Tuning an antibody Fv against a bacterial protein domain

How does an antibody grip a surface where charged and greasy side chains lie together? This site, on a bacterial large polyvalent protein-associated domain-containing protein, mixes lysines, arginines and glutamates with methionines and aromatic rings. A binder has to cover the nonpolar patches while leaving each charge either a partner or access to water.

Target: MFGAYKTKANKITGITWAEIGKKAMMHFKIIAARTKRRPYVRSAYFRKEKIFLELFWHHLYEKQNVRDKARRAKYFLCAIELIEHSRIAPTVKENPNRHGEMLYRFFGTAANGDAFVVQIKEVKRTGEKWLMSVFPKE

Starting design: VH: EVQLVQSGAEVKKPGSSVKVSCKASGYTFTDYDMHWVRQAPGQGLEWIGEIDPELGATKYNQKFKDRATLTVDKSTSTAYMELSSLRSEDTAVYYCARTLIEPFLRVLGVWGQGTLVTVSS VL: DIQMTQSPSSVSASVGDRVTITCKASQSIYIFLAWYQQKPGKSPKLLIYKAKTLASGVPSRFSDSGSGTDFTLTISSLQPEDFATYFCQQYLSLPLTFGGGTKVEIK

Predicted structure:
Amino acid sequence: MFGAYKTKANKITGITWAEIGKKAMMHFKIIAARTKRRPYVRSAYFRKEKIFLELFWHHLYEKQNVRDKARRAKYFLCAIELIEHSRIAPTVKENPNRHGEMLYRFFGTAANGDAFVVQIKEVKRTGEKWLMSVFPKE
Amino acid sequence: EVQLVQSGAEVKKPGSSVKVSCKASGYTFTDYDMHWVRQAPGQGLEWIGEIDPELGATKYNQKFKDRATLTVDKSTSTAYMELSSLRSEDTAVYYCARTLIEPFLRVLGVWGQGTLVTVSS
Amino acid sequence: DIQMTQSPSSVSASVGDRVTITCKASQSIYIFLAWYQQKPGKSPKLLIYKAKTLASGVPSRFSDSGSGTDFTLTISSLQPEDFATYFCQQYLSLPLTFGGGTKVEIK
Repeated sequence: MFGAYKTKANKITGITWAEIGKKAMMHFKIIAARTKRRPYVRSAYFRKEKIFLELFWHHLYEKQNVRDKARRAKYFLCAIELIEHSRIAPTVKENPNRHGEMLYRFFGTAANGDAFVVQIKEVKRTGEKWLMSVFPKE
Repeated sequence: EVQLVQSGAEVKKPGSSVKVSCKASGYTFTDYDMHWVRQAPGQGLEWIGEIDPELGATKYNQKFKDRATLTVDKSTSTAYMELSSLRSEDTAVYYCARTLIEPFLRVLGVWGQGTLVTVSS
Repeated sequence: DIQMTQSPSSVSASVGDRVTITCKASQSIYIFLAWYQQKPGKSPKLLIYKAKTLASGVPSRFSDSGSGTDFTLTISSLQPEDFATYFCQQYLSLPLTFGGGTKVEIK
């Protein structure tokens, strides 16, 4: 039995990175407008703890492959809904590349049935949590 | 070419207001946040606030919250900063600055030429 | 607010010298640091962002090292056009805050 949260949200529509990225950024800006200092959403699983969003965008824009960027950005709304509403336990491991960090993987299914993964990073020293990546599960 | 062209220098009396304009060209005005930063003579840089030109959403440095007002005019691609209840310590060069080509990052990639505002009796 | 403490306030150097400027944040800002150059009478110019990424057109003699709270801007071989004031800036959290500046002067 795989624990996956089924979203009501659909994947963002579009063909090009320019189109899809702009739509995803607009939704991010709406979230950012309602926060004071740093953009975040609150996690249902982590009992309303803040999950910061800037690192996701930093990593996404670093990618050279525009099709990969677009493919990941399509799930942005699904990822936000999953974070805010899912109480389903993630898988957990220490970050093999960064001492002092934990990686949480949450599994989701978009409204059309496509599977995706939300990865959250925790900095153990501070307890701060970040949306690290979102990607399709093929 | 991306450019930010600001209005000219101003001399104001204490207690009055100033409104500095920043005309943007060479890019889609609503795609990037606009920031305002000031620099008193011989001093460092101080962030005043930001505005999202698409949504009209603003964020202010708490120091300026009740005195600064940021607005945009989408039809002219122009941003405005108004500062009220001026004091002599508000004498500074006021800059508009646009975010870099990654519009969510608060890194200021393009700067206007600056507008000197002098507040004196 | 996150305070940015920059040192030294000034440095006298000759063309060809290696110059280092430090910037310390009052709490971790991870990689969310930028460096600006400002010449007299001019607006600031972005040099580095994301701690280590050179802005377009910036010479490779400029570099940054560090992450978290402690950052160092290095000019490996100072050129005549590098005499200016340098500012660091954090962009992790609002309000955006800048270091006090470092004036690099000709010896």

All structures and effects on binding here are computed estimates, untested by experiment. Binder residues carry HC or LC for the heavy or light chain, and unlabelled residues are the target's. Numbering runs sequentially along each chain. Each mutant is compared with the reference, the best design so far.

Problem: HC Ala57 in CDR-H2 grazes Ala33, and HC Leu100 in CDR-H3 has no lasting contact. How does a mutant with isoleucine in place of HC Ala57 and tyrosine in place of HC Leu100 bind compared with the start?

Solution: It is predicted to bind more tightly and becomes the reference. The isoleucine rests against Ala33, whose backbone gains a hydrogen bond from HC Lys59, while the tyrosine finds no steady partner. Fuller nonpolar packing may help, though neither mutation is tested alone.

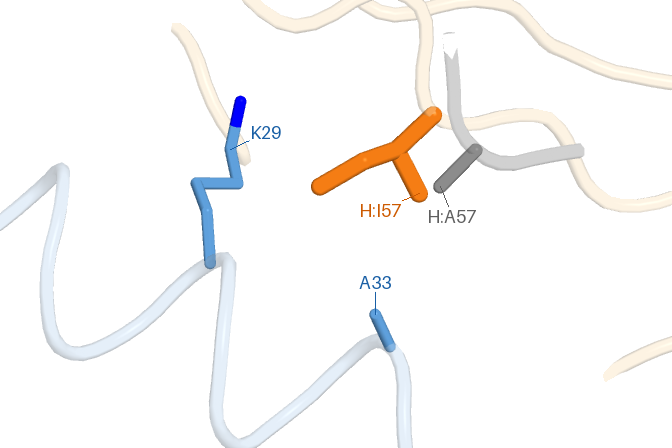
Isoleucine (orange) in place of HC Ala57 (gray), with target Lys29 and Ala33 (blue). Dashes in these pictures mark polar contacts in a single prediction; a bond that most other predictions lack is treated as absent in the text.

Problem: HC Pro103 in CDR-H3 lies against Tyr61, and LC Ser28 in CDR-L1 brushes Arg125. Is it true that valine in place of each would leave binding unaffected?

Solution: No, predicted binding would drop. HC Val103 meets Met25 instead, LC Val28 skims Arg98, and the binder shifts, breaking the hydrogen bond from LC Tyr30 to Glu128. Proline's rigidity may help shape the loop.

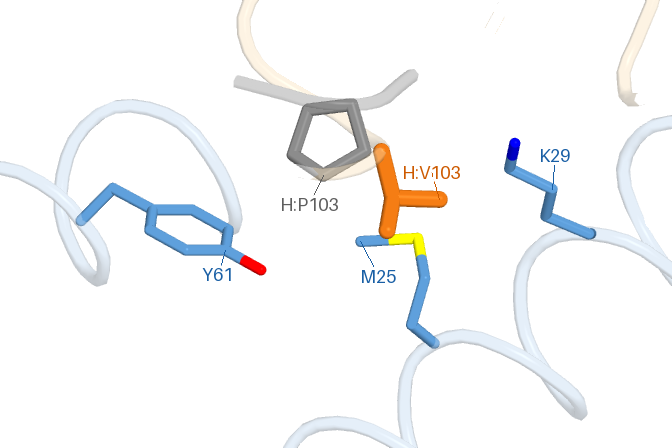
Valine in place of HC Pro103, with Met25, Lys29 and Tyr61.

Problem: In CDR-L3, LC Tyr91 has no steady contact, while LC Leu94 holds Arg37 through packing and backbone hydrogen bonds. Does arginine in place of LC Tyr91, with tyrosine in place of LC Leu94, leave binding unchanged?

Solution: Yes, modelled binding is about the same, and the reference stays. The arginine grazes Glu54, and the tyrosine keeps the packing and backbone pairing with Arg37. That pairing may depend little on the side chain.

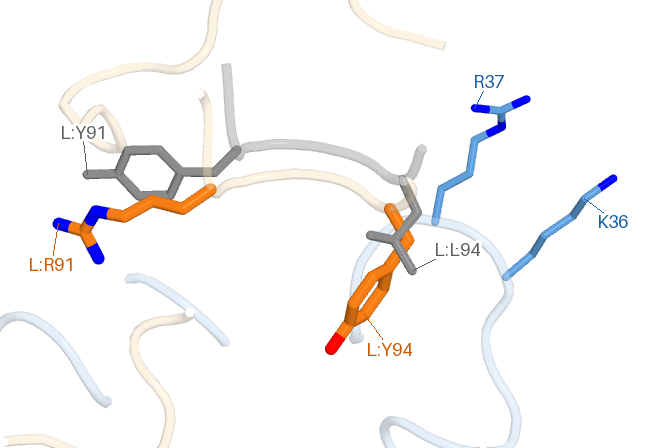
Tyrosine in place of LC Leu94 and arginine in place of LC Tyr91, with Lys36 and Arg37.

Problem: LC Ser93 in CDR-L3 sits against Arg38. Is the interaction likely to be reinforced by tryptophan in its place?

Solution: No, it is predicted to be undermined. The ring reaches Arg38 and Trp130, but the binder moves and HC Lys59 loses Ala33. The bulk probably cannot fit without disturbing contacts elsewhere.

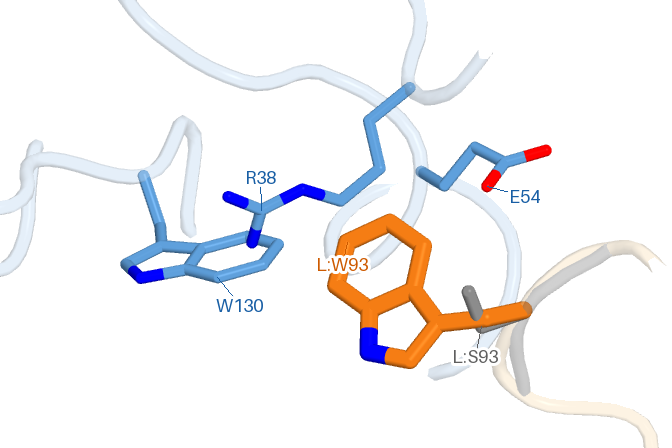
Tryptophan in place of LC Ser93, with Arg38, Glu54 and Trp130, the old binder overlaid on the new pose.

Problem: LC Ile31 in CDR-L1 touches His58 in the starting design but has no steady partner in the reference. How does a mutant with threonine in its place compare?

Solution: It is expected to bind more tightly and becomes the reference. Threonine makes no lasting contact either, so local contacts do not explain the gain. The effect may be indirect, as HC Glu102 now meets His58, HC Phe104 meets Lys29 and LC Tyr30 meets Val123.

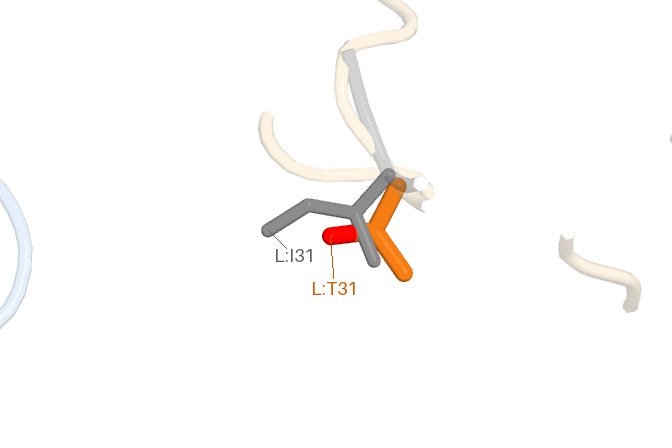
Threonine in place of LC Ile31, with no target residue near enough to draw.

Problem: LC Tyr30 covers Val123 and Trp130 and hydrogen-bonds to Thr126 and Glu128, while LC Leu92 touches Arg38 and Trp130. Is it true that serine in place of LC Tyr30 and phenylalanine in place of LC Leu92 would leave binding unaffected?

Solution: No, predicted binding would fall sharply. The binder shifts, serine holds none of the tyrosine's partners, and the phenylalanine's backbone bonds to His58. Serine is presumably too short to span that patch, although either mutation could be costly.

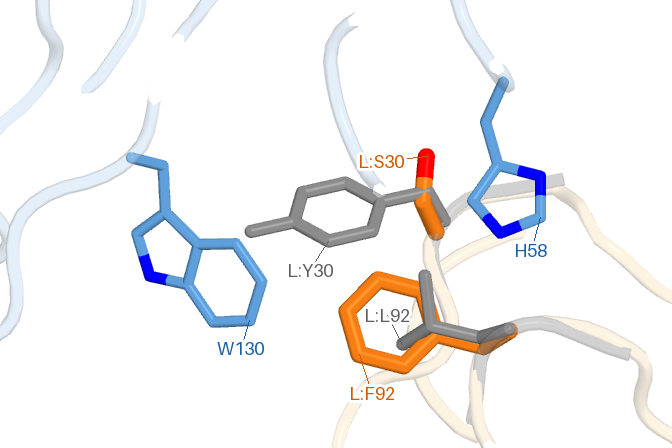
Serine in place of LC Tyr30 and phenylalanine in place of LC Leu92, with His58 and Trp130, the old binder overlaid on the new pose.

Problem: HC Leu55 in CDR-H2 nestles against Met26 and Lys29. Does asparagine in its place leave binding unchanged?

Solution: No, computed binding goes down steeply. Asparagine only brushes Met26, and in the displaced binder HC Ile57 and HC Lys59 lose Ala33. A polar amide seems a poor match for methionine and lysine's hydrocarbon stem.

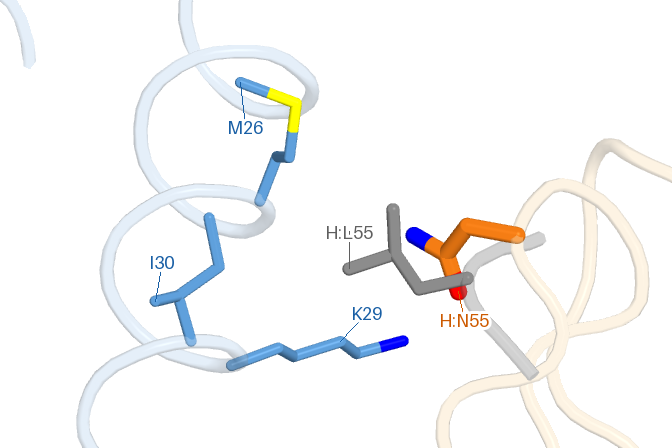
Asparagine in place of HC Leu55, with Met26, Lys29 and Ile30.

Problem: LC Tyr91 now lightly touches Glu54 and His58. Is the interaction likely to be reinforced by arginine in its place, as the only mutation?

Solution: No, it is expected to weaken. Arginine forms a salt bridge with Glu62, but the binder moves, loses hydrogen bonds to Ala33 and His58, and brings HC Lys65 near the like-charged Lys36. The earlier pair containing this arginine is about neutral, so its cost apparently depends on the surrounding residues.

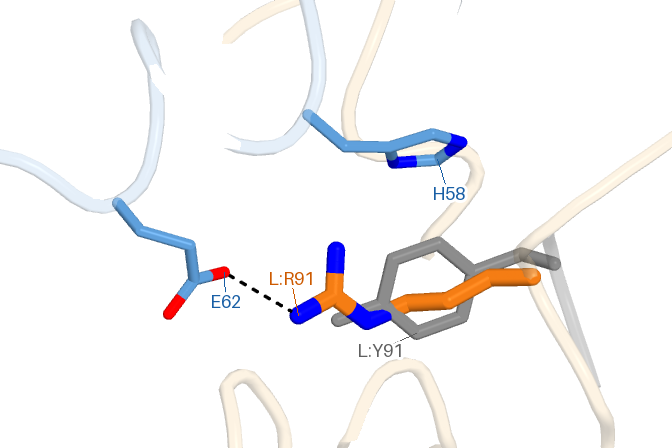
Arginine in place of LC Tyr91, with His58 and Glu62, the old binder overlaid on the new pose.

Problem: HC Lys59 hydrogen-bonds to the backbone of Ala32, Ala33 and Thr35, and HC Arg106 in CDR-H3 pairs with Glu54. How does a mutant with serine in place of HC Lys59 and tryptophan in place of HC Arg106 compare?

Solution: It is predicted to bind far more weakly. The binder shifts, serine loses contact, and tryptophan lies against Glu54 and His58 with no charge to offer. Long, positive side chains probably suit both the helix-end carbonyls and the glutamate.

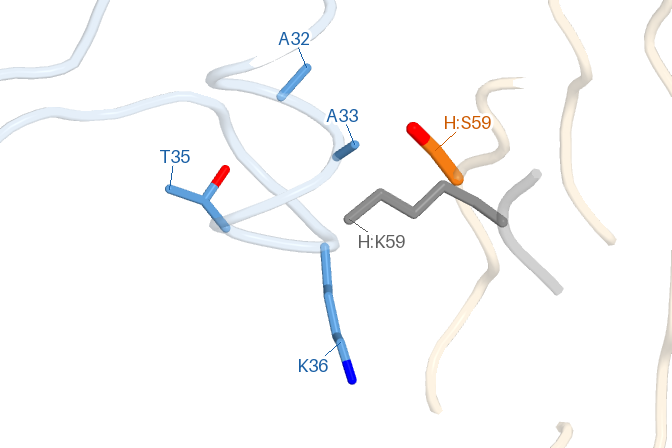
Serine in place of HC Lys59, with Ala32, Ala33, Thr35 and Lys36.

Problem: HC Asp33 in CDR-H1 forms a salt bridge with Lys29, and LC Ser93 touches Arg38. Is it true that serine in place of HC Asp33 and threonine in place of LC Ser93 would leave binding unaffected?

Solution: No, predicted binding would rise, making this mutant the reference. Serine gives up the bridge, threonine keeps Arg38, and HC Phe104 trades Met25 and Lys29 for Ala32, Pro39 and Glu54. HC Asp52 still pairs with Lys29, so another acid may be dispensable, but the mutations' effects cannot be separated.

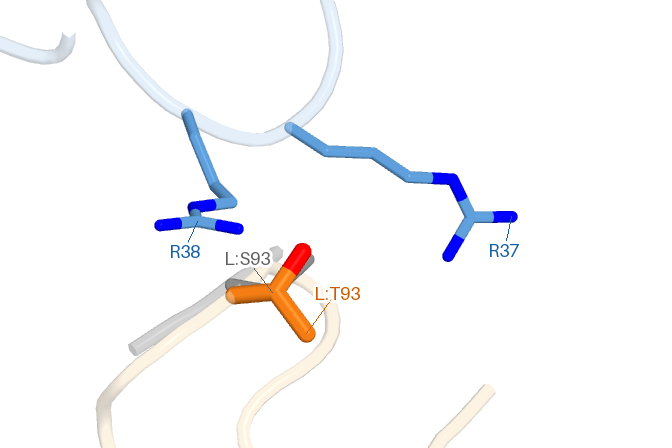
Threonine in place of LC Ser93, with Arg37 and Arg38.

Problem: HC Glu102 in CDR-H3 hydrogen-bonds to His58 and leans on it and Tyr61, while HC Arg106 pairs with Glu54. Does tyrosine in place of HC Glu102, with glutamate in place of HC Arg106, leave binding unchanged?

Solution: No, modelled binding goes down greatly. Tyrosine keeps the packing but bonds to Glu62, and the new glutamate pairs with Arg38 as the binder moves. Reversing the charge facing Glu54 plausibly contributes to the loss.

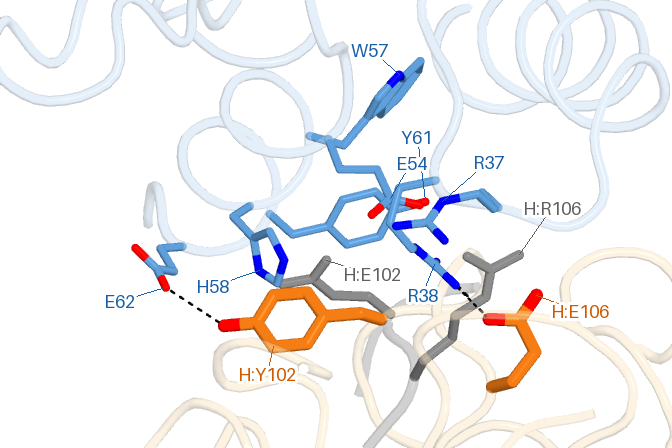
Tyrosine in place of HC Glu102 and glutamate in place of HC Arg106, with Arg38, Glu54, His58, Tyr61 and Glu62.

Problem: Is the interaction likely to be reinforced by leucine alone in place of HC Glu102, the partner of His58 and Tyr61?

Solution: No, it is predicted to be undermined. Leucine retains Tyr61 but loses His58. Its side chain cannot hydrogen-bond, which suggests that glutamate's polar tip matters.

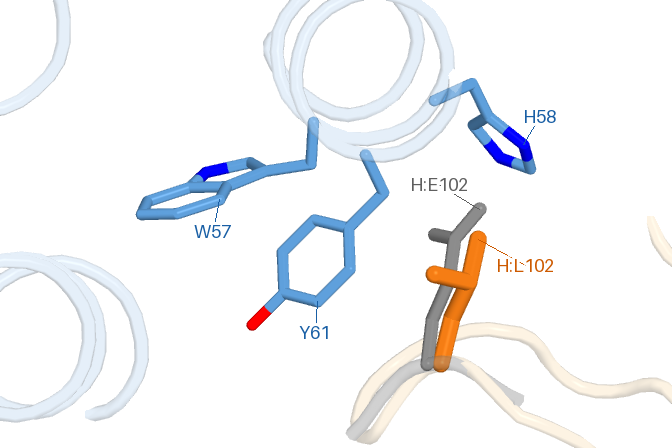
Leucine in place of HC Glu102, with Trp57, His58 and Tyr61.

Problem: HC Glu54 in CDR-H2 pairs with Lys22 and touches Met26, while HC Glu102 holds His58 and Tyr61. How does a mutant with glycine in place of HC Glu54 and serine in place of HC Glu102 compare?

Solution: It is expected to bind more weakly. Glycine has no steady contact, and serine keeps only Tyr61. Both are probably too short to replace the glutamates' polar links.

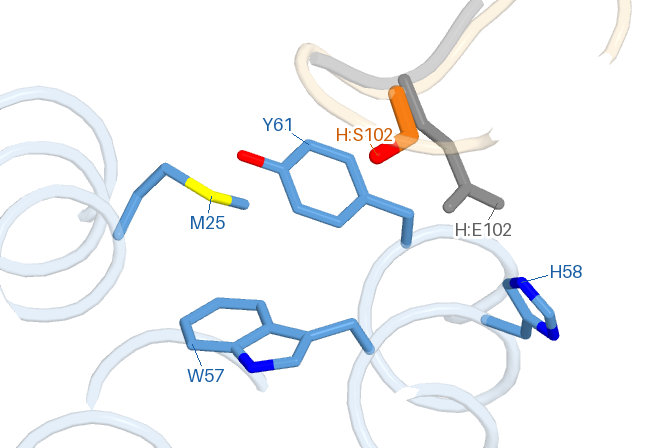
Serine in place of HC Glu102, with Met25, Trp57, His58 and Tyr61.

Problem: LC Leu92 lies against Arg38 and Trp130, and LC Thr93 against Arg38. Is it true that phenylalanine in place of LC Leu92 and serine in place of LC Thr93 would leave binding unaffected?

Solution: No, computed binding would drop sharply. Serine keeps Arg38, but phenylalanine trades it for His58 while retaining Trp130. Both mutants carrying this phenylalanine shift and fare far worse, hinting that the ring fits poorly, though it is never tested alone.

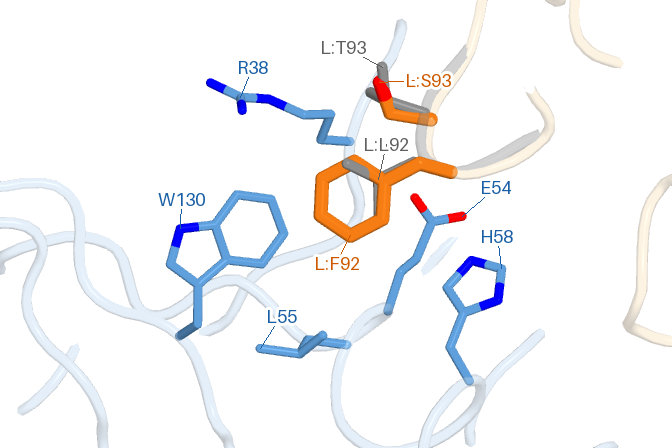
Phenylalanine in place of LC Leu92 and serine in place of LC Thr93, with Arg38, His58 and Trp130, the old binder overlaid on the new pose.

Problem: HC Pro103 touches Met25 and Tyr61, and LC Phe32 in CDR-L1 rests on Trp130. Does tyrosine in place of HC Pro103, with asparagine in place of LC Phe32, leave binding unchanged?

Solution: No, predicted binding falls a long way. The binder moves, tyrosine meets Lys22 and Met25, and asparagine leaves Trp130 to hydrogen-bond with His58. Lost loop rigidity and lost aromatic packing may both count.

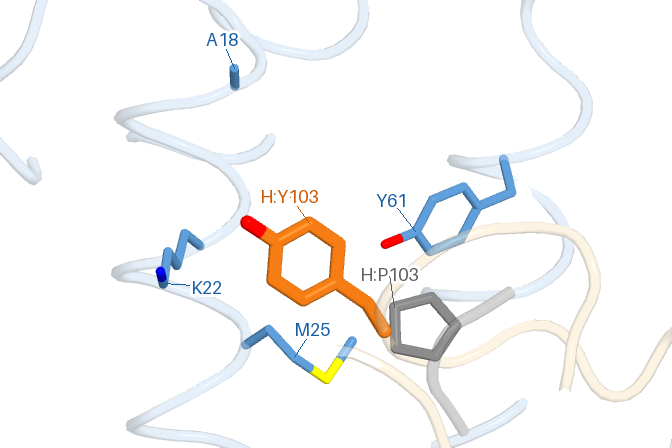
Tyrosine in place of HC Pro103, with Ala18, Lys22, Met25 and Tyr61.

Problem: HC Leu55 lies along Lys29, and LC Pro95 in CDR-L3 grazes Arg37. Is the interaction likely to be reinforced by tyrosine in place of HC Leu55 and tryptophan in place of LC Pro95?

Solution: No, it is expected to be severely undermined. Tyrosine finds Met26 and tryptophan covers Arg37, but HC Ile57 and HC Lys59 lose Ala33. The larger rings may force the accompanying shift of the binder.

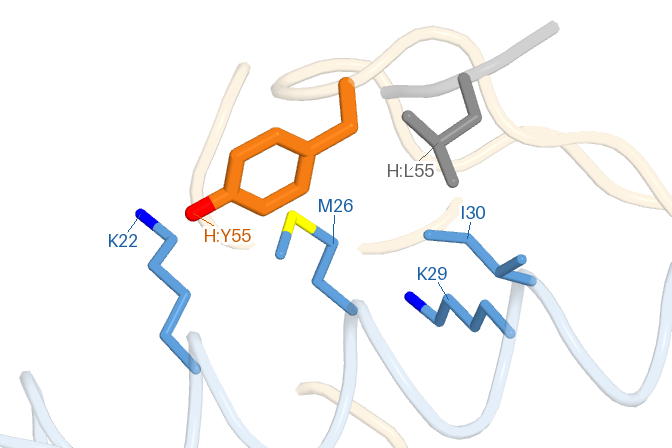
Tyrosine in place of HC Leu55, with Lys22, Met26, Lys29 and Ile30.

The best design carries HC Ser33, HC Ile57, HC Tyr100, LC Thr31 and LC Thr93. It is predicted to bind far better than the start, with a confidently modelled interface.

Final design: VH: EVQLVQSGAEVKKPGSSVKVSCKASGYTFTDYSMHWVRQAPGQGLEWIGEIDPELGITKYNQKFKDRATLTVDKSTSTAYMELSSLRSEDTAVYYCARTYIEPFLRVLGVWGQGTLVTVSS VL: DIQMTQSPSSVSASVGDRVTITCKASQSIYTFLAWYQQKPGKSPKLLIYKAKTLASGVPSRFSDSGSGTDFTLTISSLQPEDFATYFCQQYLTLPLTFGGGTKVEIK

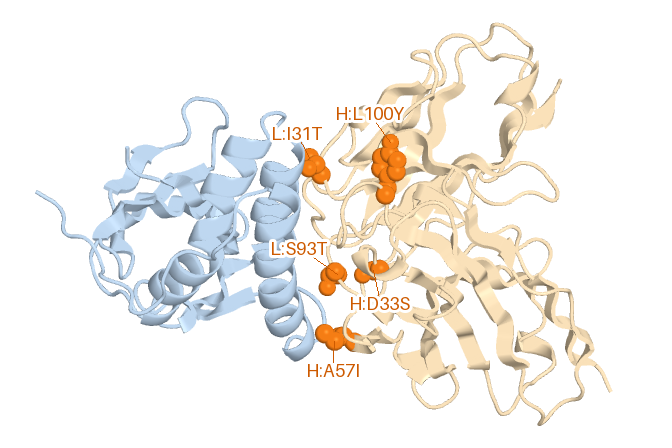
The final complex, with the target pale blue, the binder pale orange and side chains that differ from the start as orange spheres.

What does this target want from a binder? Along the helix from Lys22 to Ala33, the predictions favor aliphatic packing by HC Leu55 and HC Ile57, the acids HC Asp52 and HC Glu54 facing lysines, and HC Lys59 reaching the backbone at the helix end. In CDR-H3 they favor HC Glu102 bonding to His58, rigid HC Pro103, aromatic HC Phe104 and positive HC Arg106 opposite Glu54. Around Trp130 and Arg38, they favor the rings of LC Tyr30 and LC Phe32 beside aliphatic LC Leu92 and small LC Thr93, with the backbone of LC Leu94 pairing with Arg37.

The predictions disfavor shortening the polar anchors, making HC Leu55 polar, or putting large rings in place of HC Leu55, LC Leu92 or LC Thr93, although much of that evidence comes from paired mutations. A new salt bridge or ring contact is no assurance of gain, since every mutant that shifts the binder on this site is predicted to bind more weakly.